Nanobody candidates against a branched-chain amino acid aminotransferase

The target is the branched-chain amino acid aminotransferase from Candidatus Marsarchaeota; the sequence shown may be one domain of it.

Target sequence: MQSNDTLRAQLDEMRSKLLVYVNGRFVKANEPAISAFDHGLLYGDGVYEAIRKYGDKIFMLEEHIERLYESAKTLRINIPYTKEELARIVKQTVEKNALKDAYIRIIITRGYGKMGVDPRGCVEPTVLVMAEPREPIFMISTFL

Starting nanobody: EVQLVESGGGLVQAGGSLRLSCVASGITSLSKGMAWYRQPPGNERDWVATIRNDVKLYADSVKGRFTVSRDNAKNTLYLQMNSLEPEDTATYYCWDYRRKIWGQGTLVTVSS

A model of the two together, with the target as the first chain:
Amino acid sequence: MQSNDTLRAQLDEMRSKLLVYVNGRFVKANEPAISAFDHGLLYGDGVYEAIRKYGDKIFMLEEHIERLYESAKTLRINIPYTKEELARIVKQTVEKNALKDAYIRIIITRGYGKMGVDPRGCVEPTVLVMAEPREPIFMISTFL
Amino acid sequence: EVQLVESGGGLVQAGGSLRLSCVASGITSLSKGMAWYRQPPGNERDWVATIRNDVKLYADSVKGRFTVSRDNAKNTLYLQMNSLEPEDTATYYCWDYRRKIWGQGTLVTVSS
Repeated sequence: MQSNDTLRAQLDEMRSKLLVYVNGRFVKANEPAISAFDHGLLYGDGVYEAIRKYGDKIFMLEEHIERLYESAKTLRINIPYTKEELARIVKQTVEKNALKDAYIRIIITRGYGKMGVDPRGCVEPTVLVMAEPREPIFMISTFL
Repeated sequence: EVQLVESGGGLVQAGGSLRLSCVASGITSLSKGMAWYRQPPGNERDWVATIRNDVKLYADSVKGRFTVSRDNAKNTLYLQMNSLEPEDTATYYCWDYRRKIWGQGTLVTVSS
């Protein structure tokens, strides 16, 4: 019978070894990284992309970044990075974590701000890039 | 009035090194996001390096040869340029992401 603490210990062990990009810093994945007053947390006010890395290749990175910027434009979130800079942050995130096969997420929120849904109360966007190990879906098989 | 002033450019032979400085005047500190760009003669400005808080980013053409850094006590952004090549010849500009201002530029010429 698995204790309530076992899942937490497994997550903490894995994530104490991972770094997350947050607005110009790499922080440990098992530590707080985002304000409780961030509108991404309060209101879901943000955009994201999910990207896979298979071996040496980040699958369709440019296309994912292009779509992220289009999504941000639709919400009128001004991403404070060039597409080239953001692509390099993604690459640096996987490099610093020494990941071969990975699941990558880019999240951009409206940012830290006043309570209330009015986006004009936010200071600046929050840019998050994270990655963790993930085996390829097709692995497989086998010998079969 | 806020100005960025680059210095440290000059003529250097291929394989040599230079250190560029960018000092902000009219303010108490550089922004957390600062960059270096360069404009080769007759060409557009190309991105070279960015520093955002603790994270440094480089264009492929300079990775491993150039290092961006800052000294907050001196309110100064630096670009250490090693193993210079003739293709590095350009006017180098600093850029402040928050204030959206450019410096005046400093010329680097790398001879064969």

Residues in both chains are numbered sequentially along the sequences shown. All structures and binding effects described here were computed, not measured.

1. The first candidate carries T50→Y/N53→S/Y97→H, two replacements in CDR2 and one in CDR3. It is predicted to bind far worse than the starting nanobody, which remains the baseline. There, the binder's T50 and Y97 both hydrogen-bond to and pack against the target's E85, while the N53 side chain hydrogen-bonds to the backbone of N23 and packs against G24 and R25. With all three replaced, the model no longer settles on a reliable placement, so the new contacts cannot be read. Tyrosine is much larger than threonine and may crowd the space beside E85, but the three changes came together and none can be singled out.

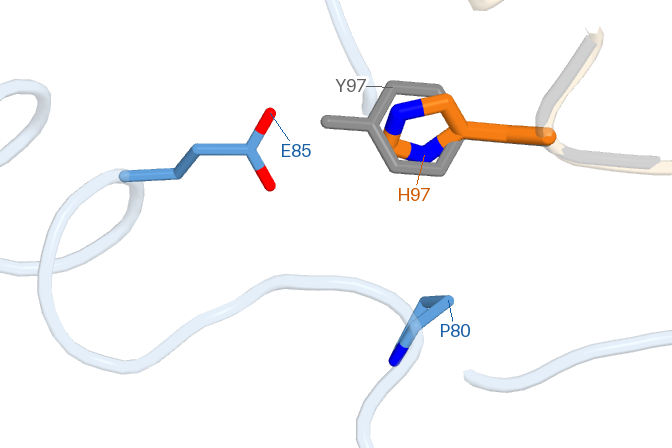
Close-up of Y97→H laid onto the earlier design's pose, with the old side chain in gray, the new one in orange and target residues P80 and E85 in blue. Dashes in these pictures mark polar contacts in a single prediction; the text goes by what most predictions agree on, which may be fewer bonds.

2. Next comes N53→D/L57→W/Y97→H, again spanning CDR2 and CDR3. The calculation strongly disfavors it, and the baseline stands. L57 is a CDR2 residue whose apolar side chain lies against the target's E85, R88 and I89; N53 and Y97 have the roles just described. The variant has no dependable modelled interface to compare with these. Tryptophan may simply be too bulky for the space leucine fills, though the other two replacements could be contributing.

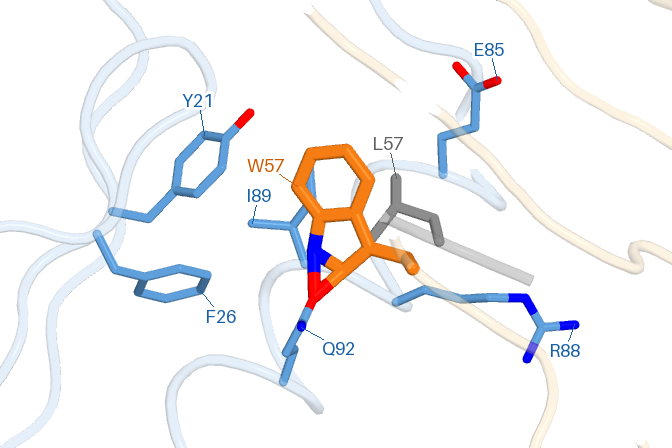
Close-up of L57→W, with target residues Y21, F26, E85, R88, I89 and Q92.

3. This candidate combines T50→S/D54→E in CDR2 with R98→K in CDR3. It is a better predicted binder than the starting nanobody, and all three replacements pass into the new baseline. S50 keeps the hydrogen bond to the target's E85 but gives up threonine's packing there. E54 keeps the backbone-to-backbone hydrogen bond with G24 and packs against R25, where D54 had made a salt bridge. Residue 98 has no steady target contact before or after. Elsewhere, N53 loses its hydrogen bond to N23 and its packing on R25, and Y58 loses a backbone hydrogen bond to R88. On contacts alone the gain is not explained, and it belongs to the set rather than to any one member.

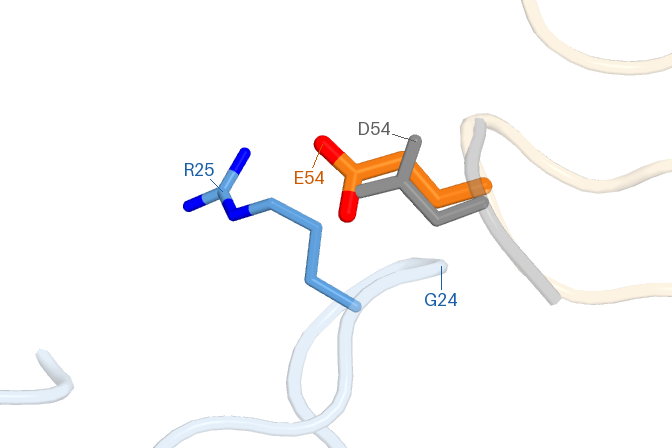
Close-up of D54→E, with target residues G24 and R25.

4. L57→K is tried alone, at the CDR2 position that packs against the target's E85, R88 and I89. It is predicted to bind far more weakly, so L57 stays. The lysine version yields no trustworthy pose. Because nothing else changed, the penalty belongs to this replacement. A likely reason is that lysine puts a positive charge where leucine offered an apolar surface, close to the equally positive R88.

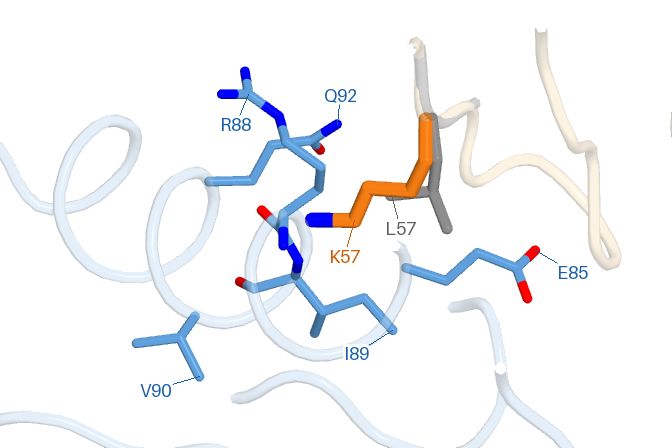
Close-up of L57→K laid onto the earlier design's pose, with target residues E85, R88, I89, V90 and Q92.

5. R52→M/E54→Q/L57→Y changes three CDR2 residues at once. The result is a far poorer predicted binder, and the baseline is kept. In that baseline, R52 does several jobs: its side chain hydrogen-bonds to the backbone of P80, packs on Y81 and forms a salt bridge with E85. Methionine is uncharged and cannot replace that salt bridge, which may be part of the problem. With the binding pose itself uncertain, however, the shares of R52→M, E54→Q and L57→Y cannot be separated.

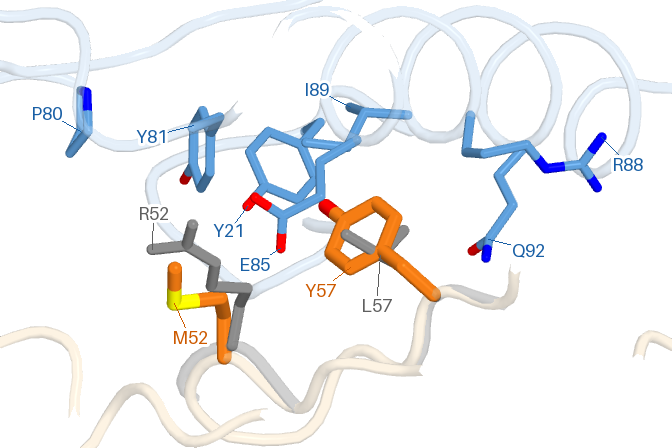
Close-up of R52→M and L57→Y laid onto the earlier design's pose, with target residues Y21, P80, Y81, E85, R88, I89 and Q92.

6. Another CDR2 triple follows: R52→V/E54→H/V55→W. It too is predicted to bind far worse, and nothing is carried forward. V55 is a small apolar residue resting among the target's Y21, G24, R25 and F26, with a backbone-to-backbone hydrogen bond to G24. The model gives no firm position for the variant. Valine at 52 removes the charge that pairs with E85, a plausible contributor, but tryptophan at 55 and histidine at 54 are equally open to suspicion.

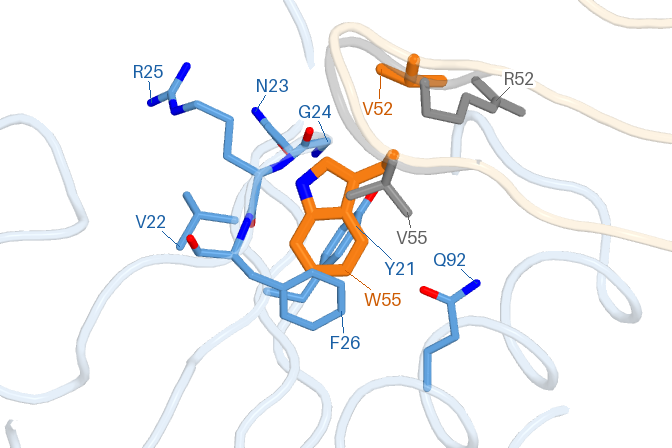
Close-up of V55→W and R52→V laid onto the earlier design's pose, with target residues Y21, V22, N23, G24, R25, F26 and Q92.

7. E54→Q is now examined by itself. The calculation sees essentially no difference, and the baseline keeps E54. Glutamine retains the backbone-to-backbone hydrogen bond with the target's G24 but no longer packs on R25. The two side chains are nearly the same size, so the negative charge appears to matter little here, at least in this version of the binder.

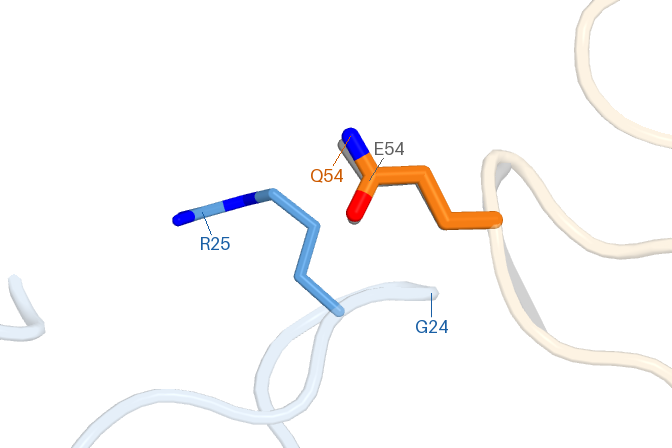
Close-up of E54→Q, with target residues G24 and R25.

8. L57→D puts an acidic residue at the CDR2 position already tested with lysine. It is predicted to bind worse, and L57 is retained. D57 packs only on the target's Q92, giving up E85, R88 and I89. The effects spread: W47, a framework residue, loses its packing on E84 and E85, and S50 loses its hydrogen bond to E85. Some contacts are gained, including a salt bridge from K32 to E124, packing of R52 on G24 and the hydrogen bond from N53 to the backbone of N23, but they do not make up the difference. The short, charged side chain probably cannot replace leucine's apolar contact.

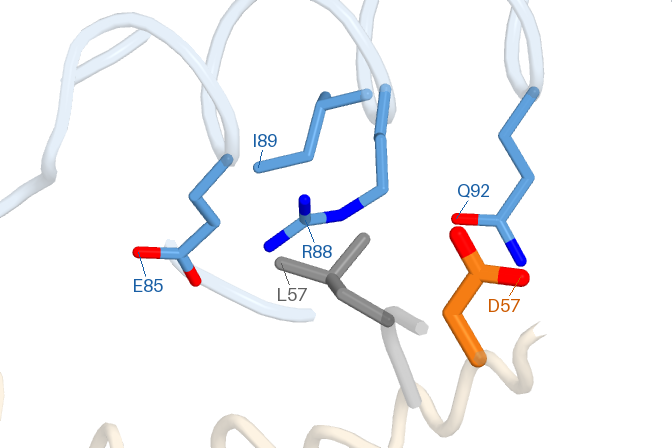
Close-up of L57→D, with target residues E85, R88, I89 and Q92.

9. G33→A/K56→T/Y97→E touches all three CDRs. This candidate is favored by the calculation over the baseline, and its three replacements are adopted. Residue 33 has no steady contact with the target in either version. At 56, the hydrogen bond to Q92 comes from the binder's backbone and survives the change of side chain. At 97, tyrosine's hydrogen bond and packing on E85 disappear, leaving glutamate only a marginal contact with P80. The listed contacts therefore do not explain the improvement, nor do they show which replacement brings it.

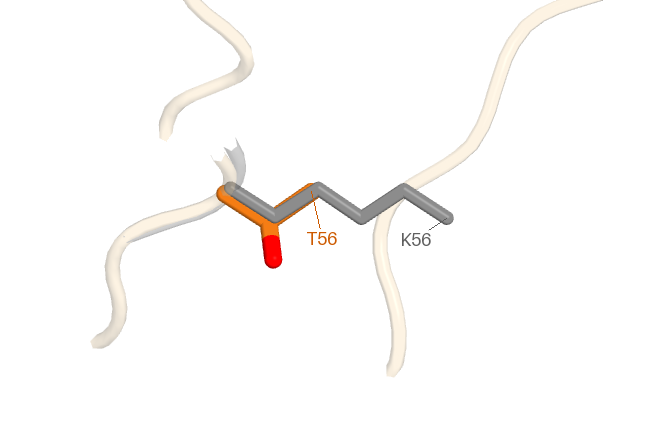
Close-up of K56→T, with no target residue close enough to be drawn.

10. R52→G/L57→M/Y58→L is the next set, all in CDR2. It is predicted to bind far more weakly, and the baseline is unchanged. Y58 is modelled here with a backbone hydrogen bond to the target's R88, while R52 and L57 keep their earlier contacts. No reliable arrangement emerges for the variant. Glycine has no side chain with which to replace arginine's contacts to P80, Y81 and E85, which may weigh heavily, but the effects of the other two replacements remain mixed in.

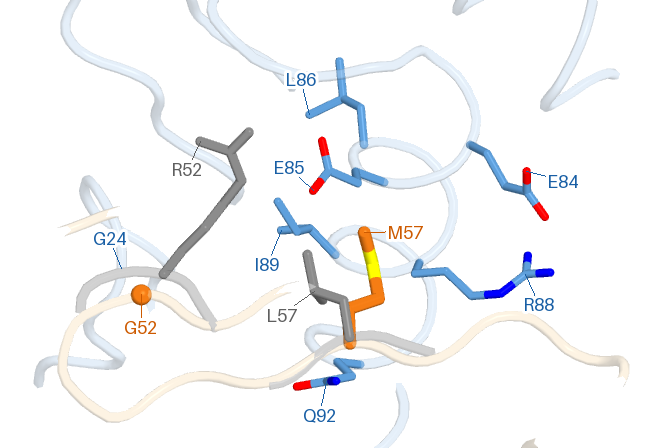
Close-up of L57→M and R52→G laid onto the earlier design's pose, with target residues G24, E84, E85, L86, R88, I89 and Q92.

11. Y58→W is a single replacement in CDR2. It is predicted to bind better than the baseline and is carried forward. W58 keeps the backbone hydrogen bond to the target's R88 and adds side-chain packing on R88 and Q92. Nearby, the framework residue D60 gains a salt bridge with K91. Tryptophan's larger aromatic surface probably accounts for the added packing, and here the improvement can be assigned to one replacement.

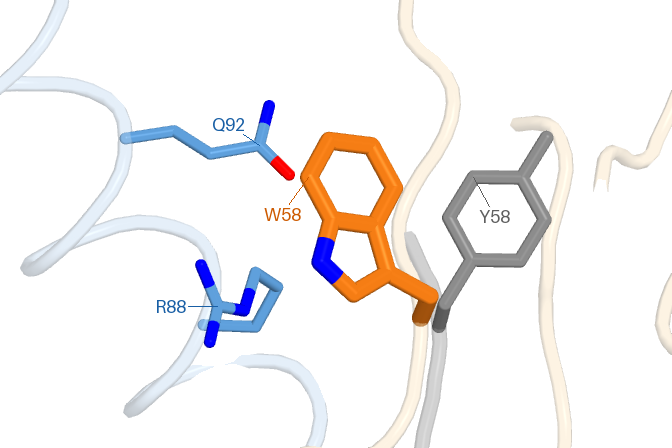
Close-up of Y58→W, with target residues R88 and Q92.

12. S50→D/L57→P/W58→F again alters CDR2 in three places. It is a far poorer predicted binder, so S50, L57 and W58 all remain. These residues respectively hydrogen-bond to E85, pack on E85, R88 and I89, and cover R88 and Q92. The variant's pose is too uncertain to show what replaces those contacts. Aspartate at 50 would bring a negative charge toward the negative E85, a likely drawback, though not one that can be isolated from the other changes.

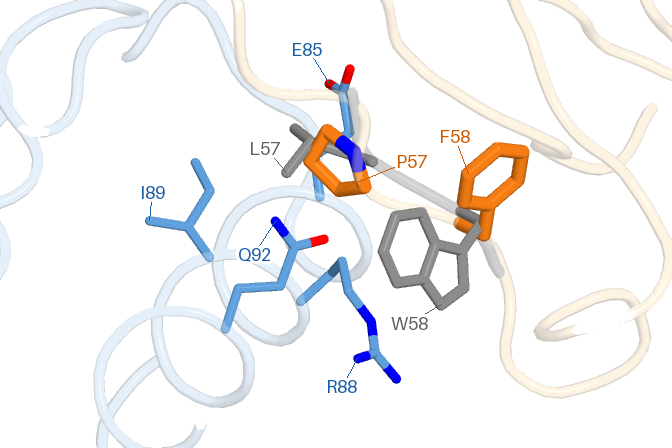
Close-up of L57→P and W58→F laid onto the earlier design's pose, with target residues E85, R88, I89 and Q92.

13. L57→I exchanges one apolar CDR2 side chain for another of the same size. Even so, it is predicted to bind far worse, and leucine stays. I57 still packs on the target's R88 and I89 but loses E85, while W58 loses both its backbone hydrogen bond to R88 and its packing there. The position seems sensitive to side-chain shape as well as polarity, since isoleucine differs from leucine only in where it branches.

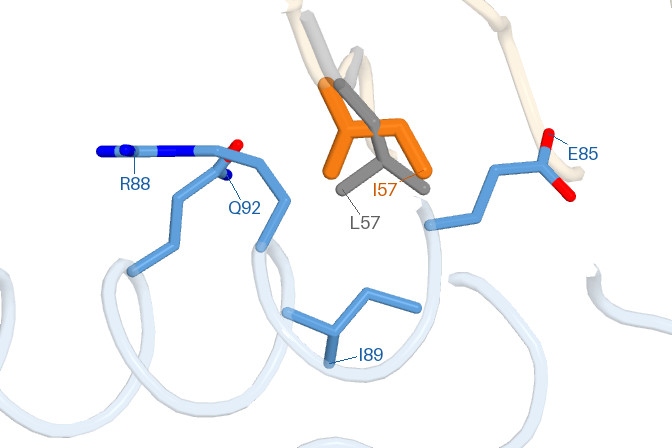
Close-up of L57→I, with target residues E85, R88, I89 and Q92.

14. S50→A/L57→I/W58→I includes that same isoleucine alongside two further CDR2 replacements. The calculation disfavors it by a wide margin, and the baseline holds. Alanine cannot make the side-chain hydrogen bond that S50 gives to E85, and isoleucine lacks the aromatic surface W58 lays over R88 and Q92. L57→I was already heavily penalized alone, so this result says little about the other two. Nor is there a dependable pose to help.

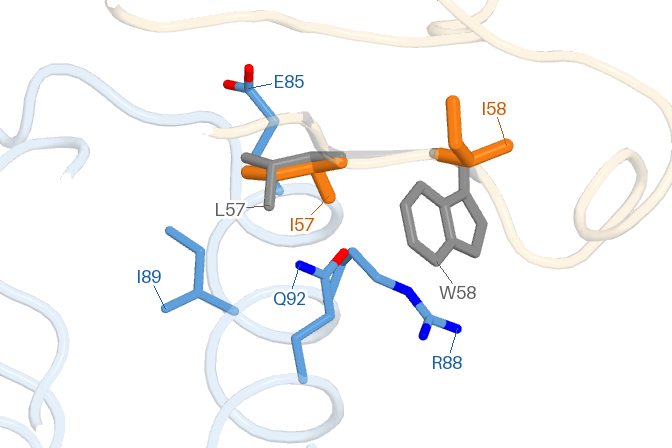
Close-up of L57→I and W58→I laid onto the earlier design's pose, with target residues E85, R88, I89 and Q92.

15. R52→M returns, this time without companions. It is predicted to bind far worse, and R52 is kept. The baseline arginine reaches the backbone of P80, packs on Y81 and pairs with the negative charge of E85; the methionine version has no well-defined placement. Loss of the positive charge is the most likely cause, and this time no other replacement shares the blame.

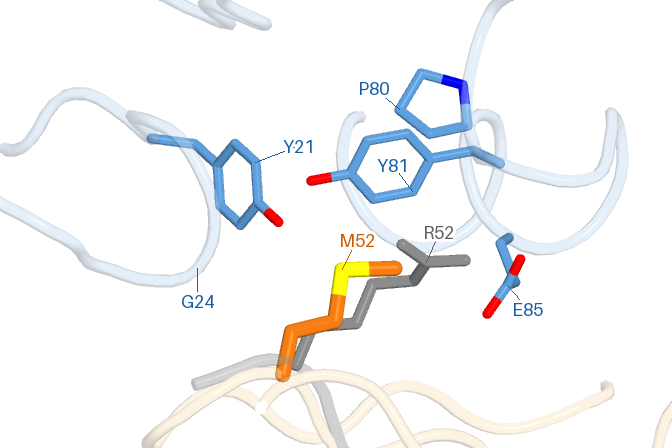
Close-up of R52→M laid onto the earlier design's pose, with target residues Y21, G24, P80, Y81 and E85.

16. E54→T/L57→F/W58→Y is another CDR2 combination. It is predicted to bind far more weakly than the baseline, which is left as it was. E54 is now modelled with a salt bridge to the target's R25 as well as packing on it, and threonine, being uncharged, cannot keep that pairing. Tyrosine at 58 was present in earlier baselines, so it is unlikely to explain so large a drop alone. With no settled pose, the balance between the other two stays open.

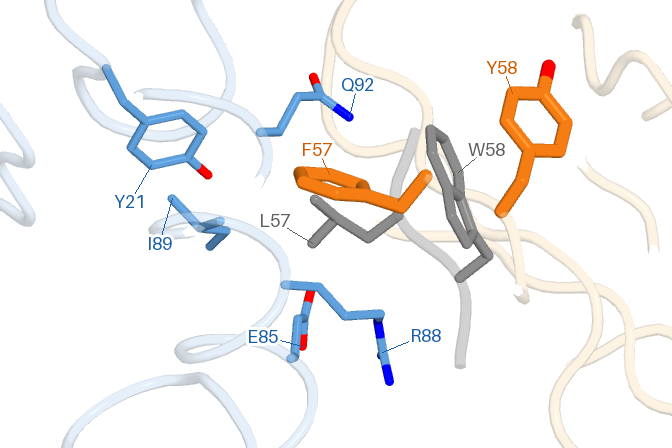
Close-up of L57→F and W58→Y, with target residues Y21, E85, R88, I89 and Q92.

17. S50→G/R52→V/E54→D also stays within CDR2. It is a far poorer predicted binder, and none of its replacements is adopted. Aspartate at 54 was in the starting nanobody, so it is not incompatible with a confident interface. Valine at 52 again removes the charge facing E85, which probably hurts, while glycine at 50 takes away the side chain that hydrogen-bonds to the same residue. The model offers no firm pose with which to divide the effect.

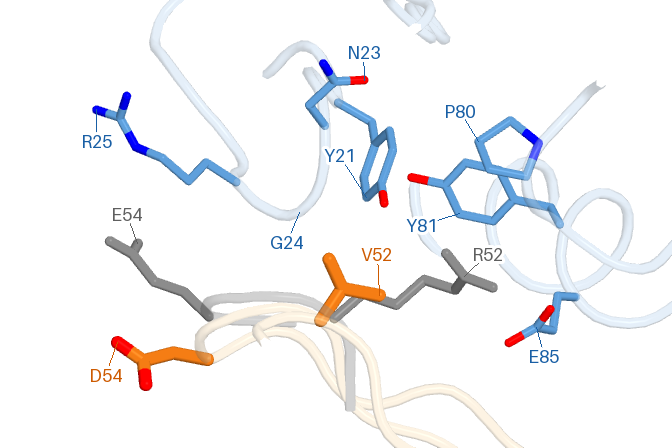
Close-up of R52→V and E54→D laid onto the earlier design's pose, with target residues Y21, N23, G24, R25, P80, Y81 and E85.

The best design overall is therefore the one reached with Y58→W. It differs from the starting nanobody by G33→A, T50→S, D54→E, K56→T, Y58→W, Y97→E and R98→K, and it is predicted to bind far better, through a confidently modelled interface.

Final nanobody: EVQLVESGGGLVQAGGSLRLSCVASGITSLSKAMAWYRQPPGNERDWVASIRNEVTLWADSVKGRFTVSRDNAKNTLYLQMNSLEPEDTATYYCWDEKRKIWGQGTLVTVSS

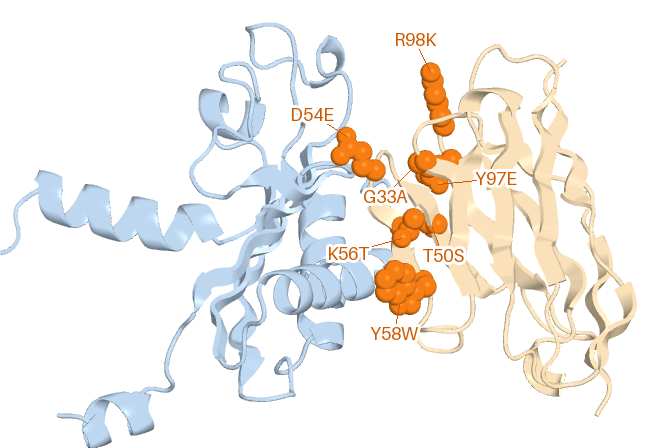
The whole final complex, with the target in pale blue, the binder in pale orange and the side chains that differ from the start as orange spheres.

What the predictions favor for this target is a binder that works mainly through CDR2. Position 57 calls for leucine, set against E85, R88 and I89. Lysine, aspartate and isoleucine are all penalized when tested alone, and no combination replacing this leucine succeeds, so both charge and altered apolar shape are best avoided.

Position 52 wants arginine, whose positive charge suits E85 and whose side chain also reaches P80 and Y81. Methionine alone is heavily disfavored, and the combinations with valine or glycine also fail. Position 58 benefits from a broad aromatic side chain over R88 and Q92: tryptophan improves on tyrosine directly, while phenylalanine, leucine and isoleucine appear only in losing combinations.

Other positions carry softer lessons. At 50, a small side chain able to hydrogen-bond to E85 fits the best design, but serine's own contribution was never isolated. At 54, glutamate sits well beside R25, although glutamine performs about equally in the one direct comparison. Small, apolar V55 fits among Y21, G24, R25 and F26; its only replacement, tryptophan, came in a failed set. N53 is likewise best left alone for want of a clean test.

Around this core, the framework residues W47, D60 and K63 add support: W47 packs on E84, E85 and R88, D60 pairs with R88 and K91, and K63 pairs with E95 despite lying near the like-charged R88. In CDR3, direct contact with E85 seems dispensable, since the design improved as Y97 gave way to glutamate, though two other replacements arrived with it. The safest course is to preserve L57 and R52, keep tryptophan at 58, and test changes elsewhere one at a time.